The target is a protein-tyrosine-phosphatase from Actinomycetes.

Target sequence: MRPALHVIAWHGPGRLATMAHPRGGDRLAADLAGLATAGVDVLVSALTPGEQRRLGLTEAPAAARAAGIRYVPHPVPDRGVPDDAVALGVRLAAHVRAGRFVVTQCFAGIGRSTLLAGVTLVMLGVEPERALAMVAEARGLPVPDNETQRRWLHDFALQHGGFATATHPH

Starting binder sequence: SSEEDARADRADKARIRELRREAAVVVRALMSPRGEEDAPRLMREVDDIMDEVFDTQAGIDERARRRAQ

The predicted pose of the binder on its target:
Amino acid sequence: MRPALHVIAWHGPGRLATMAHPRGGDRLAADLAGLATAGVDVLVSALTPGEQRRLGLTEAPAAARAAGIRYVPHPVPDRGVPDDAVALGVRLAAHVRAGRFVVTQCFAGIGRSTLLAGVTLVMLGVEPERALAMVAEARGLPVPDNETQRRWLHDFALQHGGFATATHPH
Amino acid sequence: SSEEDARADRADKARIRELRREAAVVVRALMSPRGEEDAPRLMREVDDIMDEVFDTQAGIDERARRRAQ
């Protein structure tokens, strides 16, 4: 059974959700096929290579491709914050604007996946506090994992959030 | 060998740095006013570049895994 998709109440084109990791090993292909049936176009994984191995997910890129899902690995240390987040956010926001269903994933779908979803929402023009509230409402739990992660998204938005509101020519 | 692995790792890391510089150019184009009109092409370009980064990093990771065994 595929992981639950916590679909964020985004009112523009496309869709965005967070989720926990899929089942590994023999169950992996079925879980990813289930995501494709749910309409997932892009799966972004924050899991580290070590976590992928321990969880039986080393075949996730191939299994996602076989299901027609674009697999985007972006490892983030557990309870940590992402590197290169501007480039990732621009890329994911472009997919959402194109009408695609983007899903961010980590271990539990609470910490790191929230930051990647938050980065995407900030690049779509959503203020960071509102982005976190939208993710939390979809998840049904307080997010992200810790104050460092929460503060990081606010800092990210201060440095880069103005880009999204300035980029709509007539 | 250990020396061959180190040479391959250095080459792969250099390739990744080059690819990240190329990706940065495409990302900047996506951020520009003209990038919105050309977004499908630019998204394909950055996606292709980052696929190569992932594949190149996988080679580094595999060599490291073998050395740890």

All structures and changes in binding described here are computed predictions, and none is confirmed by measurement.

Judge the binder substitution Met43Leu against the starting design, our first baseline: does binding to the target drop?

Prediction: No, it climbs sharply. The starting binder has no reliable placement on the target, whereas Leu43, in binder helix 2, rests against the target's Arg91, Ala94 and His95. Branched leucine may fit this patch better than flexible methionine. This design becomes the baseline.

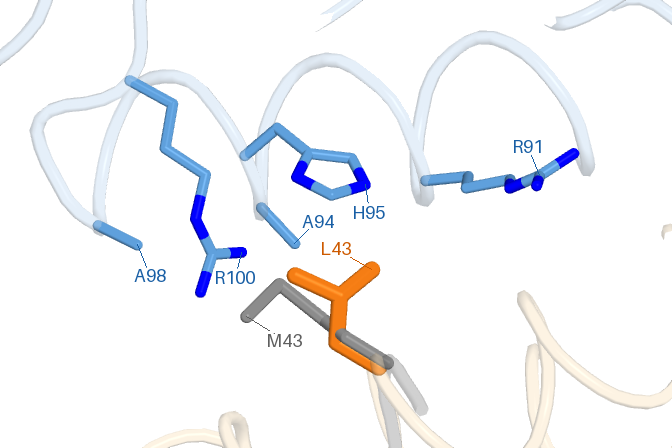
Met43Leu beside target Arg91, Ala94 and His95, with the old side chain gray, the new one orange and target residues blue. The close-ups each come from a single predicted structure, whose polar contacts are dashed; the text goes by what most predictions agree on, which may be fewer bonds.

Would the Met50Asn design be preferred over the baseline for engaging the target?

Prediction: No, the baseline binds far better. Both side chains reach from helix 2 to target Arg91, but the salt bridge between binder Arg20 and target Asp84 disappears. Methionine probably covers the hydrocarbon stem of Arg91 better than short, polar asparagine. Met50 stays.

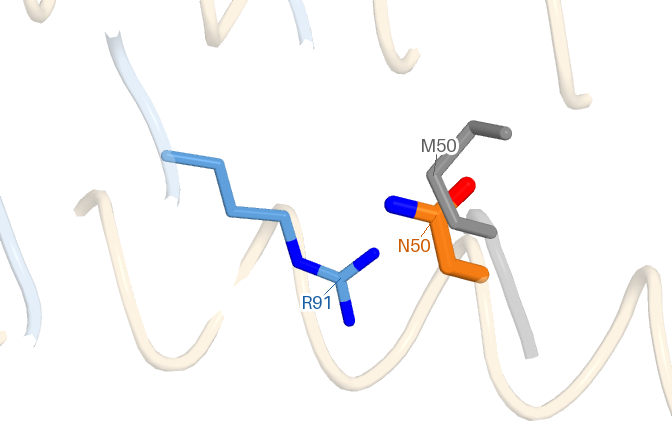
Met50Asn beside target Arg91.

Statement: Met31Tyr would impair recognition of the target. True?

Prediction: True, recognition would be impaired. Met31, in helix 1, touches target Val86 and Val90. Tyrosine keeps Val90 and hydrogen-bonds to the backbone of target His160, but loses Val86. The new bond apparently does not repay the lost nonpolar packing, so Met31 remains.

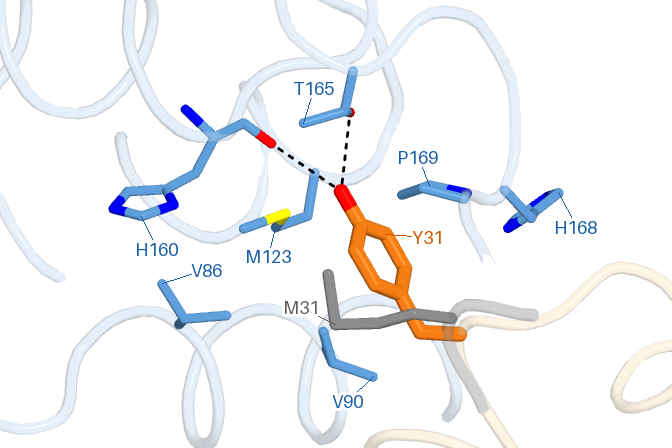
Met31Tyr with target Val86, Val90 and His160.

Would the Arg65Tyr design outcompete the baseline for the target?

Prediction: Yes, plausibly it would. Binder Arg65, in helix 2, has no lasting partner, while tyrosine lies against target Arg53. A neutral ring can pack on arginine without the repulsion of like charges, which may explain the gain. Tyr65 joins the baseline.

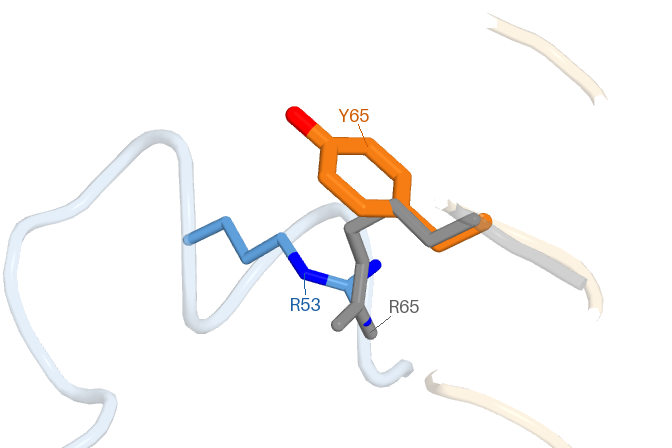
Arg65Tyr beside target Arg53, with the old binder overlaid on the new pose.

Judge the Tyr65His design: does binding drop?

Prediction: No, it holds steady. Histidine meets target Arg53 as tyrosine does, suggesting that either flat ring serves and the tyrosine hydroxyl is dispensable. The baseline keeps Tyr65.

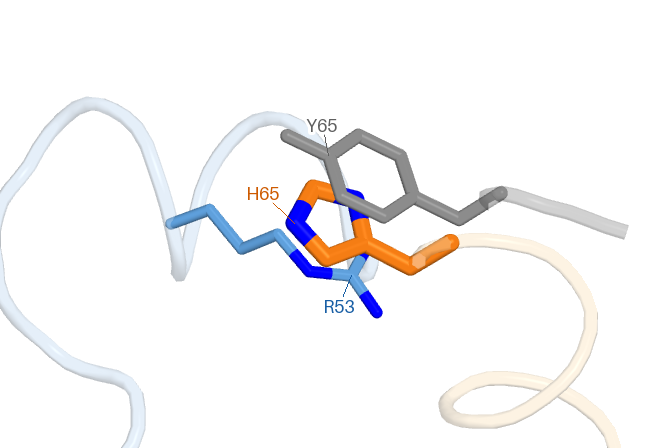
Tyr65His beside target Arg53.

Would Met50Asp be preferred over the baseline?

Prediction: No, the baseline binds much better. Aspartate replaces methionine's packing on target Arg91 with a salt bridge, and the binder shifts. New contacts form with target Arg65 and Arg70, but binder Arg20, Leu43 and Asp47 lose their links to target Asp84, Arg91 and His95, respectively. Together with asparagine, this suggests that position 50 needs nonpolar packing despite the positive charge nearby. Met50 stays.

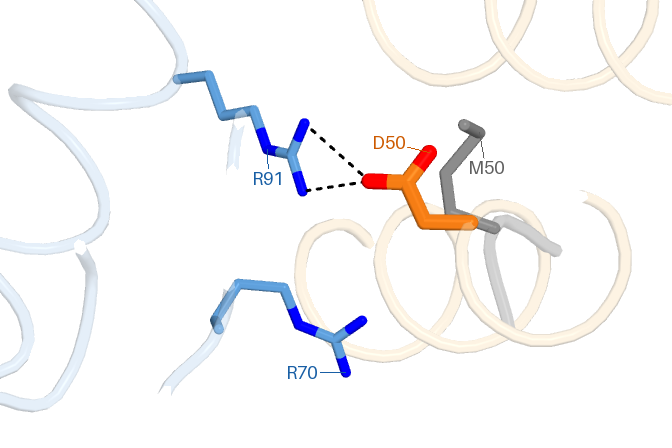
Met50Asp with target Arg70 and Arg91, with the old binder overlaid on the new pose.

Statement: Val46Leu would impair recognition. True?

Prediction: Not true; recognition would improve. Valine and leucine both contact target Arg91 from helix 2, so no new partner explains the gain. Leucine's longer reach may make the same contact snugger. Leu46 is carried forward.

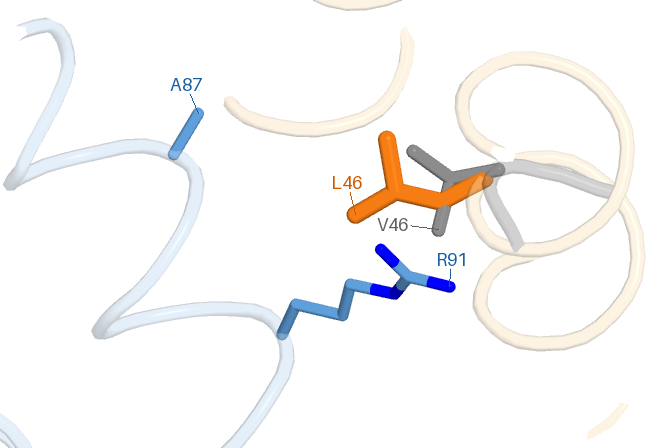
Val46Leu with target Ala87 and Arg91.

Would Asp47Phe outcompete the baseline?

Prediction: No, plausibly it would lose by a wide margin. Asp47, in helix 2, packs against target Arg70, forms salt bridges with Arg70 and Arg91, and hydrogen-bonds to His95. Phenylalanine cannot supply those polar links, which is probably why the binder no longer finds a dependable placement. Asp47 is retained.

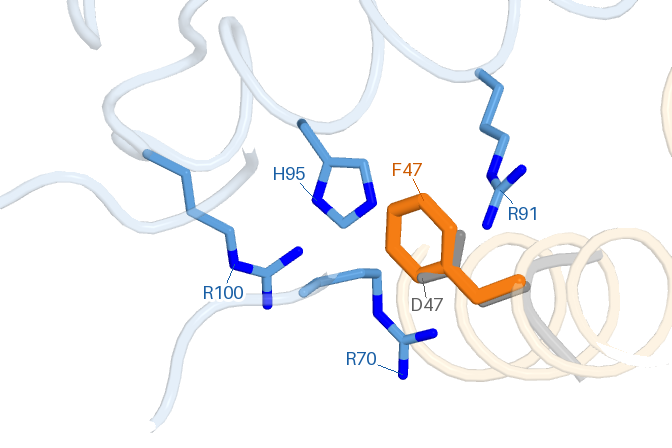
Asp47Phe overlaid on the earlier pose, near target Arg70, Arg91 and His95.

Judge the Phe54Tyr design: does binding drop?

Prediction: No, it stays about level. Either ring on helix 2 lies against target Pro61 and Pro73, and the added hydroxyl gains no new target partner. The baseline is unchanged.

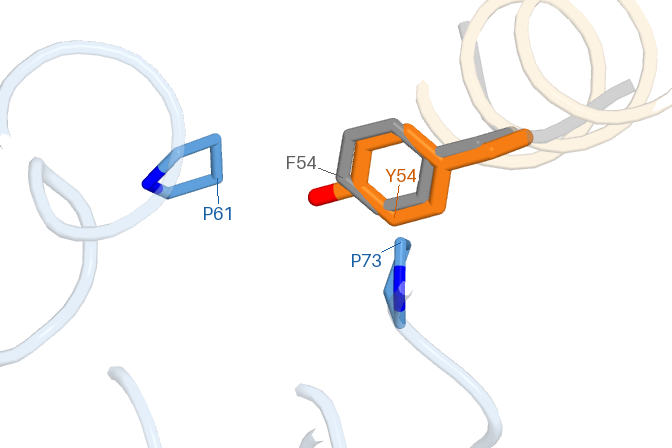
Phe54Tyr with target Pro61 and Pro73.

Would Asp47Met be preferred over the baseline for engaging the target?

Prediction: No, the baseline binds far better. Without aspartate's links to target Arg70, Arg91 and His95, the binder's placement again becomes uncertain. A flexible chain fares as poorly as a rigid ring, pointing to the missing carboxylate as the likely cause. Asp47 stays.

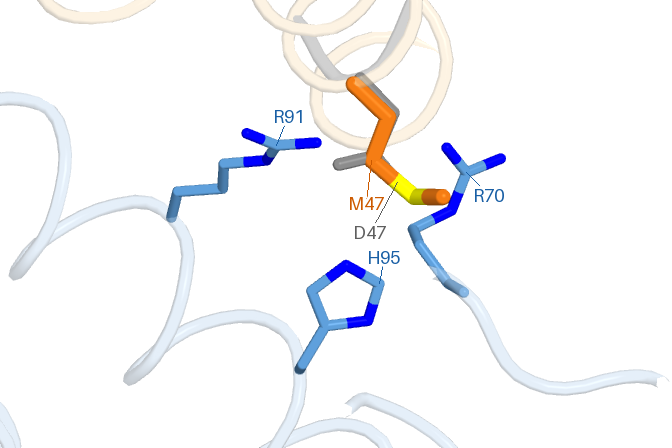
Asp47Met overlaid on the earlier pose, near target Arg70, Arg91 and His95.

Statement: Pro33Asp would impair recognition. True?

Prediction: Not true; recognition stays steady. Pro33 sits in the binder's loop without a consistent target contact, and aspartate only grazes target Ala166. The position seems peripheral, and proline is kept.

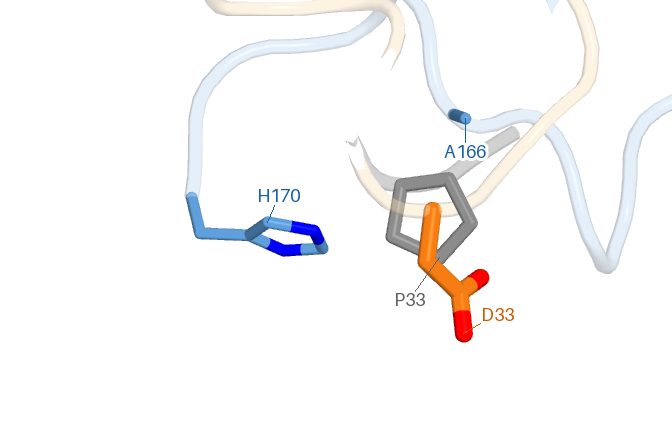
Pro33Asp with target Ala166 and His170.

Would the Leu30Asn design outcompete the baseline?

Prediction: No, plausibly it would lose. Both residues touch target Val90 from helix 1, but a polar amide is presumably a poorer match for valine's methyl groups. A salt bridge appears between binder Asp51 and target Arg91 without making up the difference. Leu30 remains.

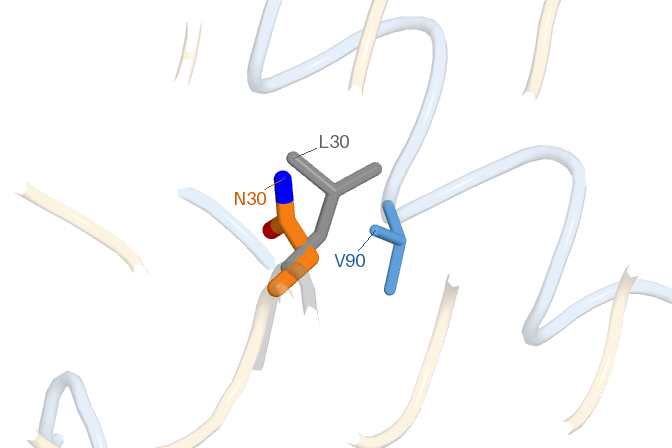
Leu30Asn beside target Val90.

Judge the Leu43Ser design: does binding drop?

Prediction: Yes, it drops. Leucine contacts target Arg91, Ala94 and His95, whereas serine just brushes Ala94. Binder Asp51 again pairs with target Arg91, but serine seems too small and polar to fill leucine's place. Leu43 is kept.

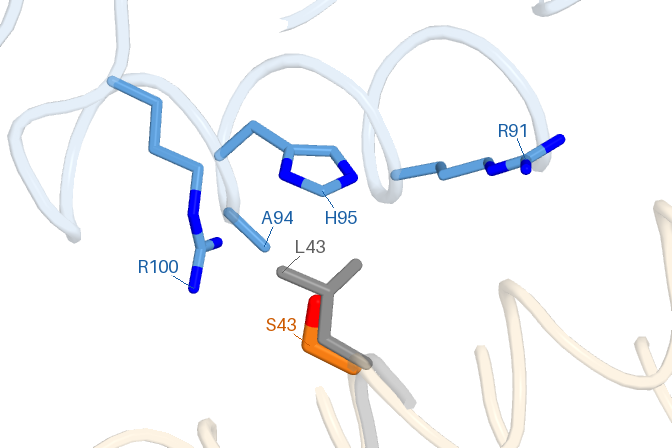
Leu43Ser with target Arg91, Ala94 and His95.

Would Phe54Ala be preferred over the baseline?

Prediction: Yes, it binds better. Alanine gives up target Pro61 but keeps Pro73, and binder Asp51 gains its salt bridge to target Arg91. Removing the ring may let helix 2 settle more comfortably. The bridge also appears in designs predicted to bind worse, so it does not guarantee a gain. Ala54 enters the baseline.

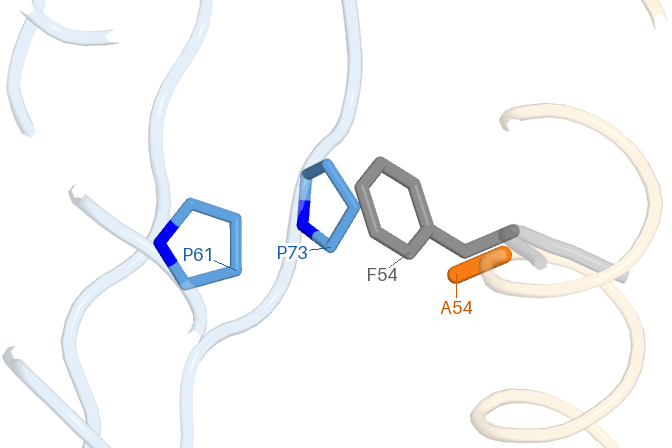
Phe54Ala with target Pro61 and Pro73.

Statement: Val27Phe would impair recognition. True?

Prediction: True, recognition would be severely impaired. Val27, in helix 1, nestles against target Ala87 and Val90. Phenylalanine reaches target Val90, Ala93, Ala94, Phe163 and Ala164, but the binder moves and its Leu30 loses Val90. The ring probably makes room for itself at the expense of the overall fit. Val27 stays.

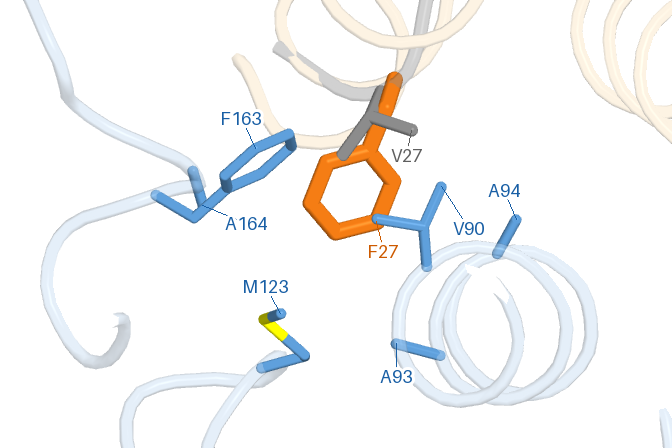
Val27Phe near target Val90, Ala93, Ala94 and Phe163, with the old binder overlaid on the new pose.

Would Leu43Phe outcompete the baseline?

Prediction: No, plausibly it would lose heavily. In this baseline Leu43 touches target Ala94 and His95, while phenylalanine meets Val90, Ala94 and His168 in a shifted pose. Binder Arg20, Leu46 and Asp47 gain packing contacts, but Val27, Leu30 and Met31 all lose target Val90. The larger side chain appears to pry helix 1 off that patch. Leu43 remains.

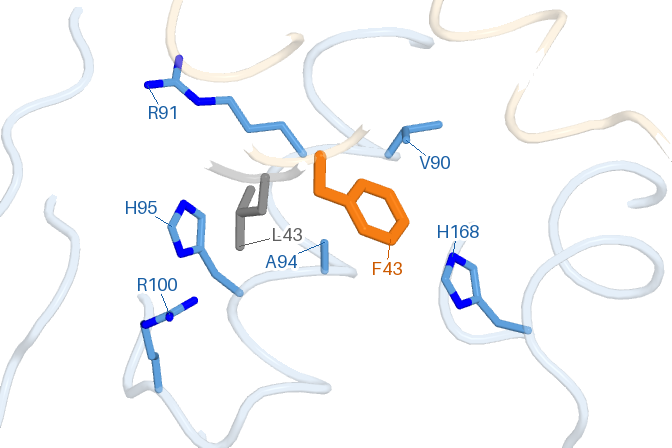
Leu43Phe with target Val90, Ala94, His95 and His168.

Judge the Glu36Leu design: does binding drop?

Prediction: No, it holds steady. Glu36, in helix 2, has no persistent target partner, while leucine reaches target Thr167. This contact may be too peripheral to matter, and Glu36 is kept.

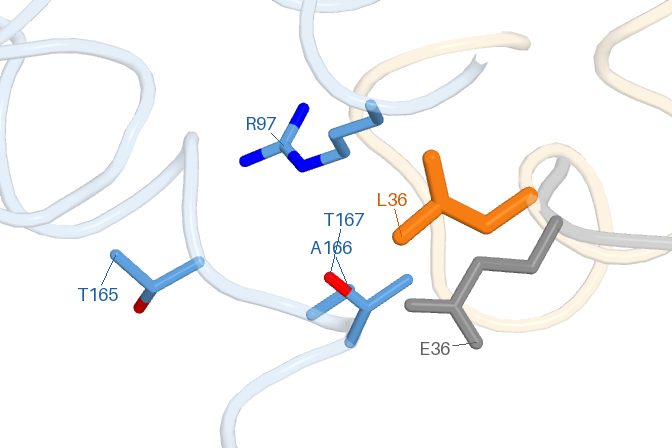
Glu36Leu with target Arg97, Thr165, Ala166 and Thr167.

Would Asp61Val be preferred over the baseline?

Prediction: No; neither binds better. Both side chains rest against target Pro49 from helix 2, suggesting that charge matters little here. Asp61 stays.

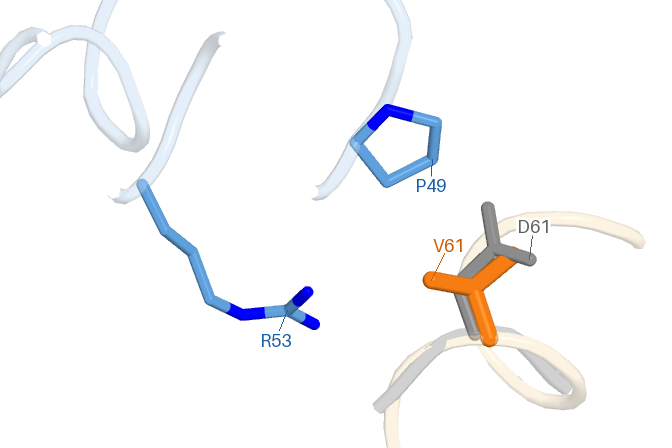
Asp61Val with target Pro49 and Arg53.

The best design overall combines Met43Leu, Val46Leu, Phe54Ala and Arg65Tyr. Its interface is confidently modelled, and it is predicted to bind far better than the start.

Final binder sequence: SSEEDARADRADKARIRELRREAAVVVRALMSPRGEEDAPRLLRELDDIMDEVADTQAGIDERAYRRAQ

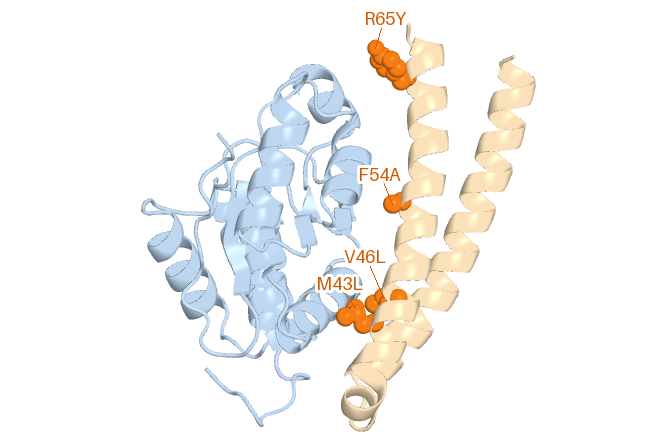
The final complex, with the target pale blue, the binder pale orange and side chains that differ from the start as orange spheres.

Against this target, the predictions favor an acidic anchor surrounded by well-sized nonpolar side chains. Binder Asp47 engages target Arg70, Arg91 and His95. Binder Asp51 pairs with the same arginines and binder Arg20 with target Asp84, though neither binder position is varied here. Around the anchor, the preferred residues are leucine at 43, against target Ala94 and His95, and leucine at 46 and methionine at 50, along target Arg91. On helix 1, binder Val27, Leu30 and Met31 cover target Val90. Farther along helix 2, the predictions favor small alanine at 54, by target Pro73, and a tyrosine or histidine ring at 65, by target Arg53.

They disfavor removing the charge at binder position 47, placing short polar residues at 30, 43 or 50, and putting bulky aromatic rings at 27, 31, 43 or 54. Positions 33, 36 and 61 tolerate the substitutions tried. An added contact or salt bridge is not expected to help if it displaces the packing already in place.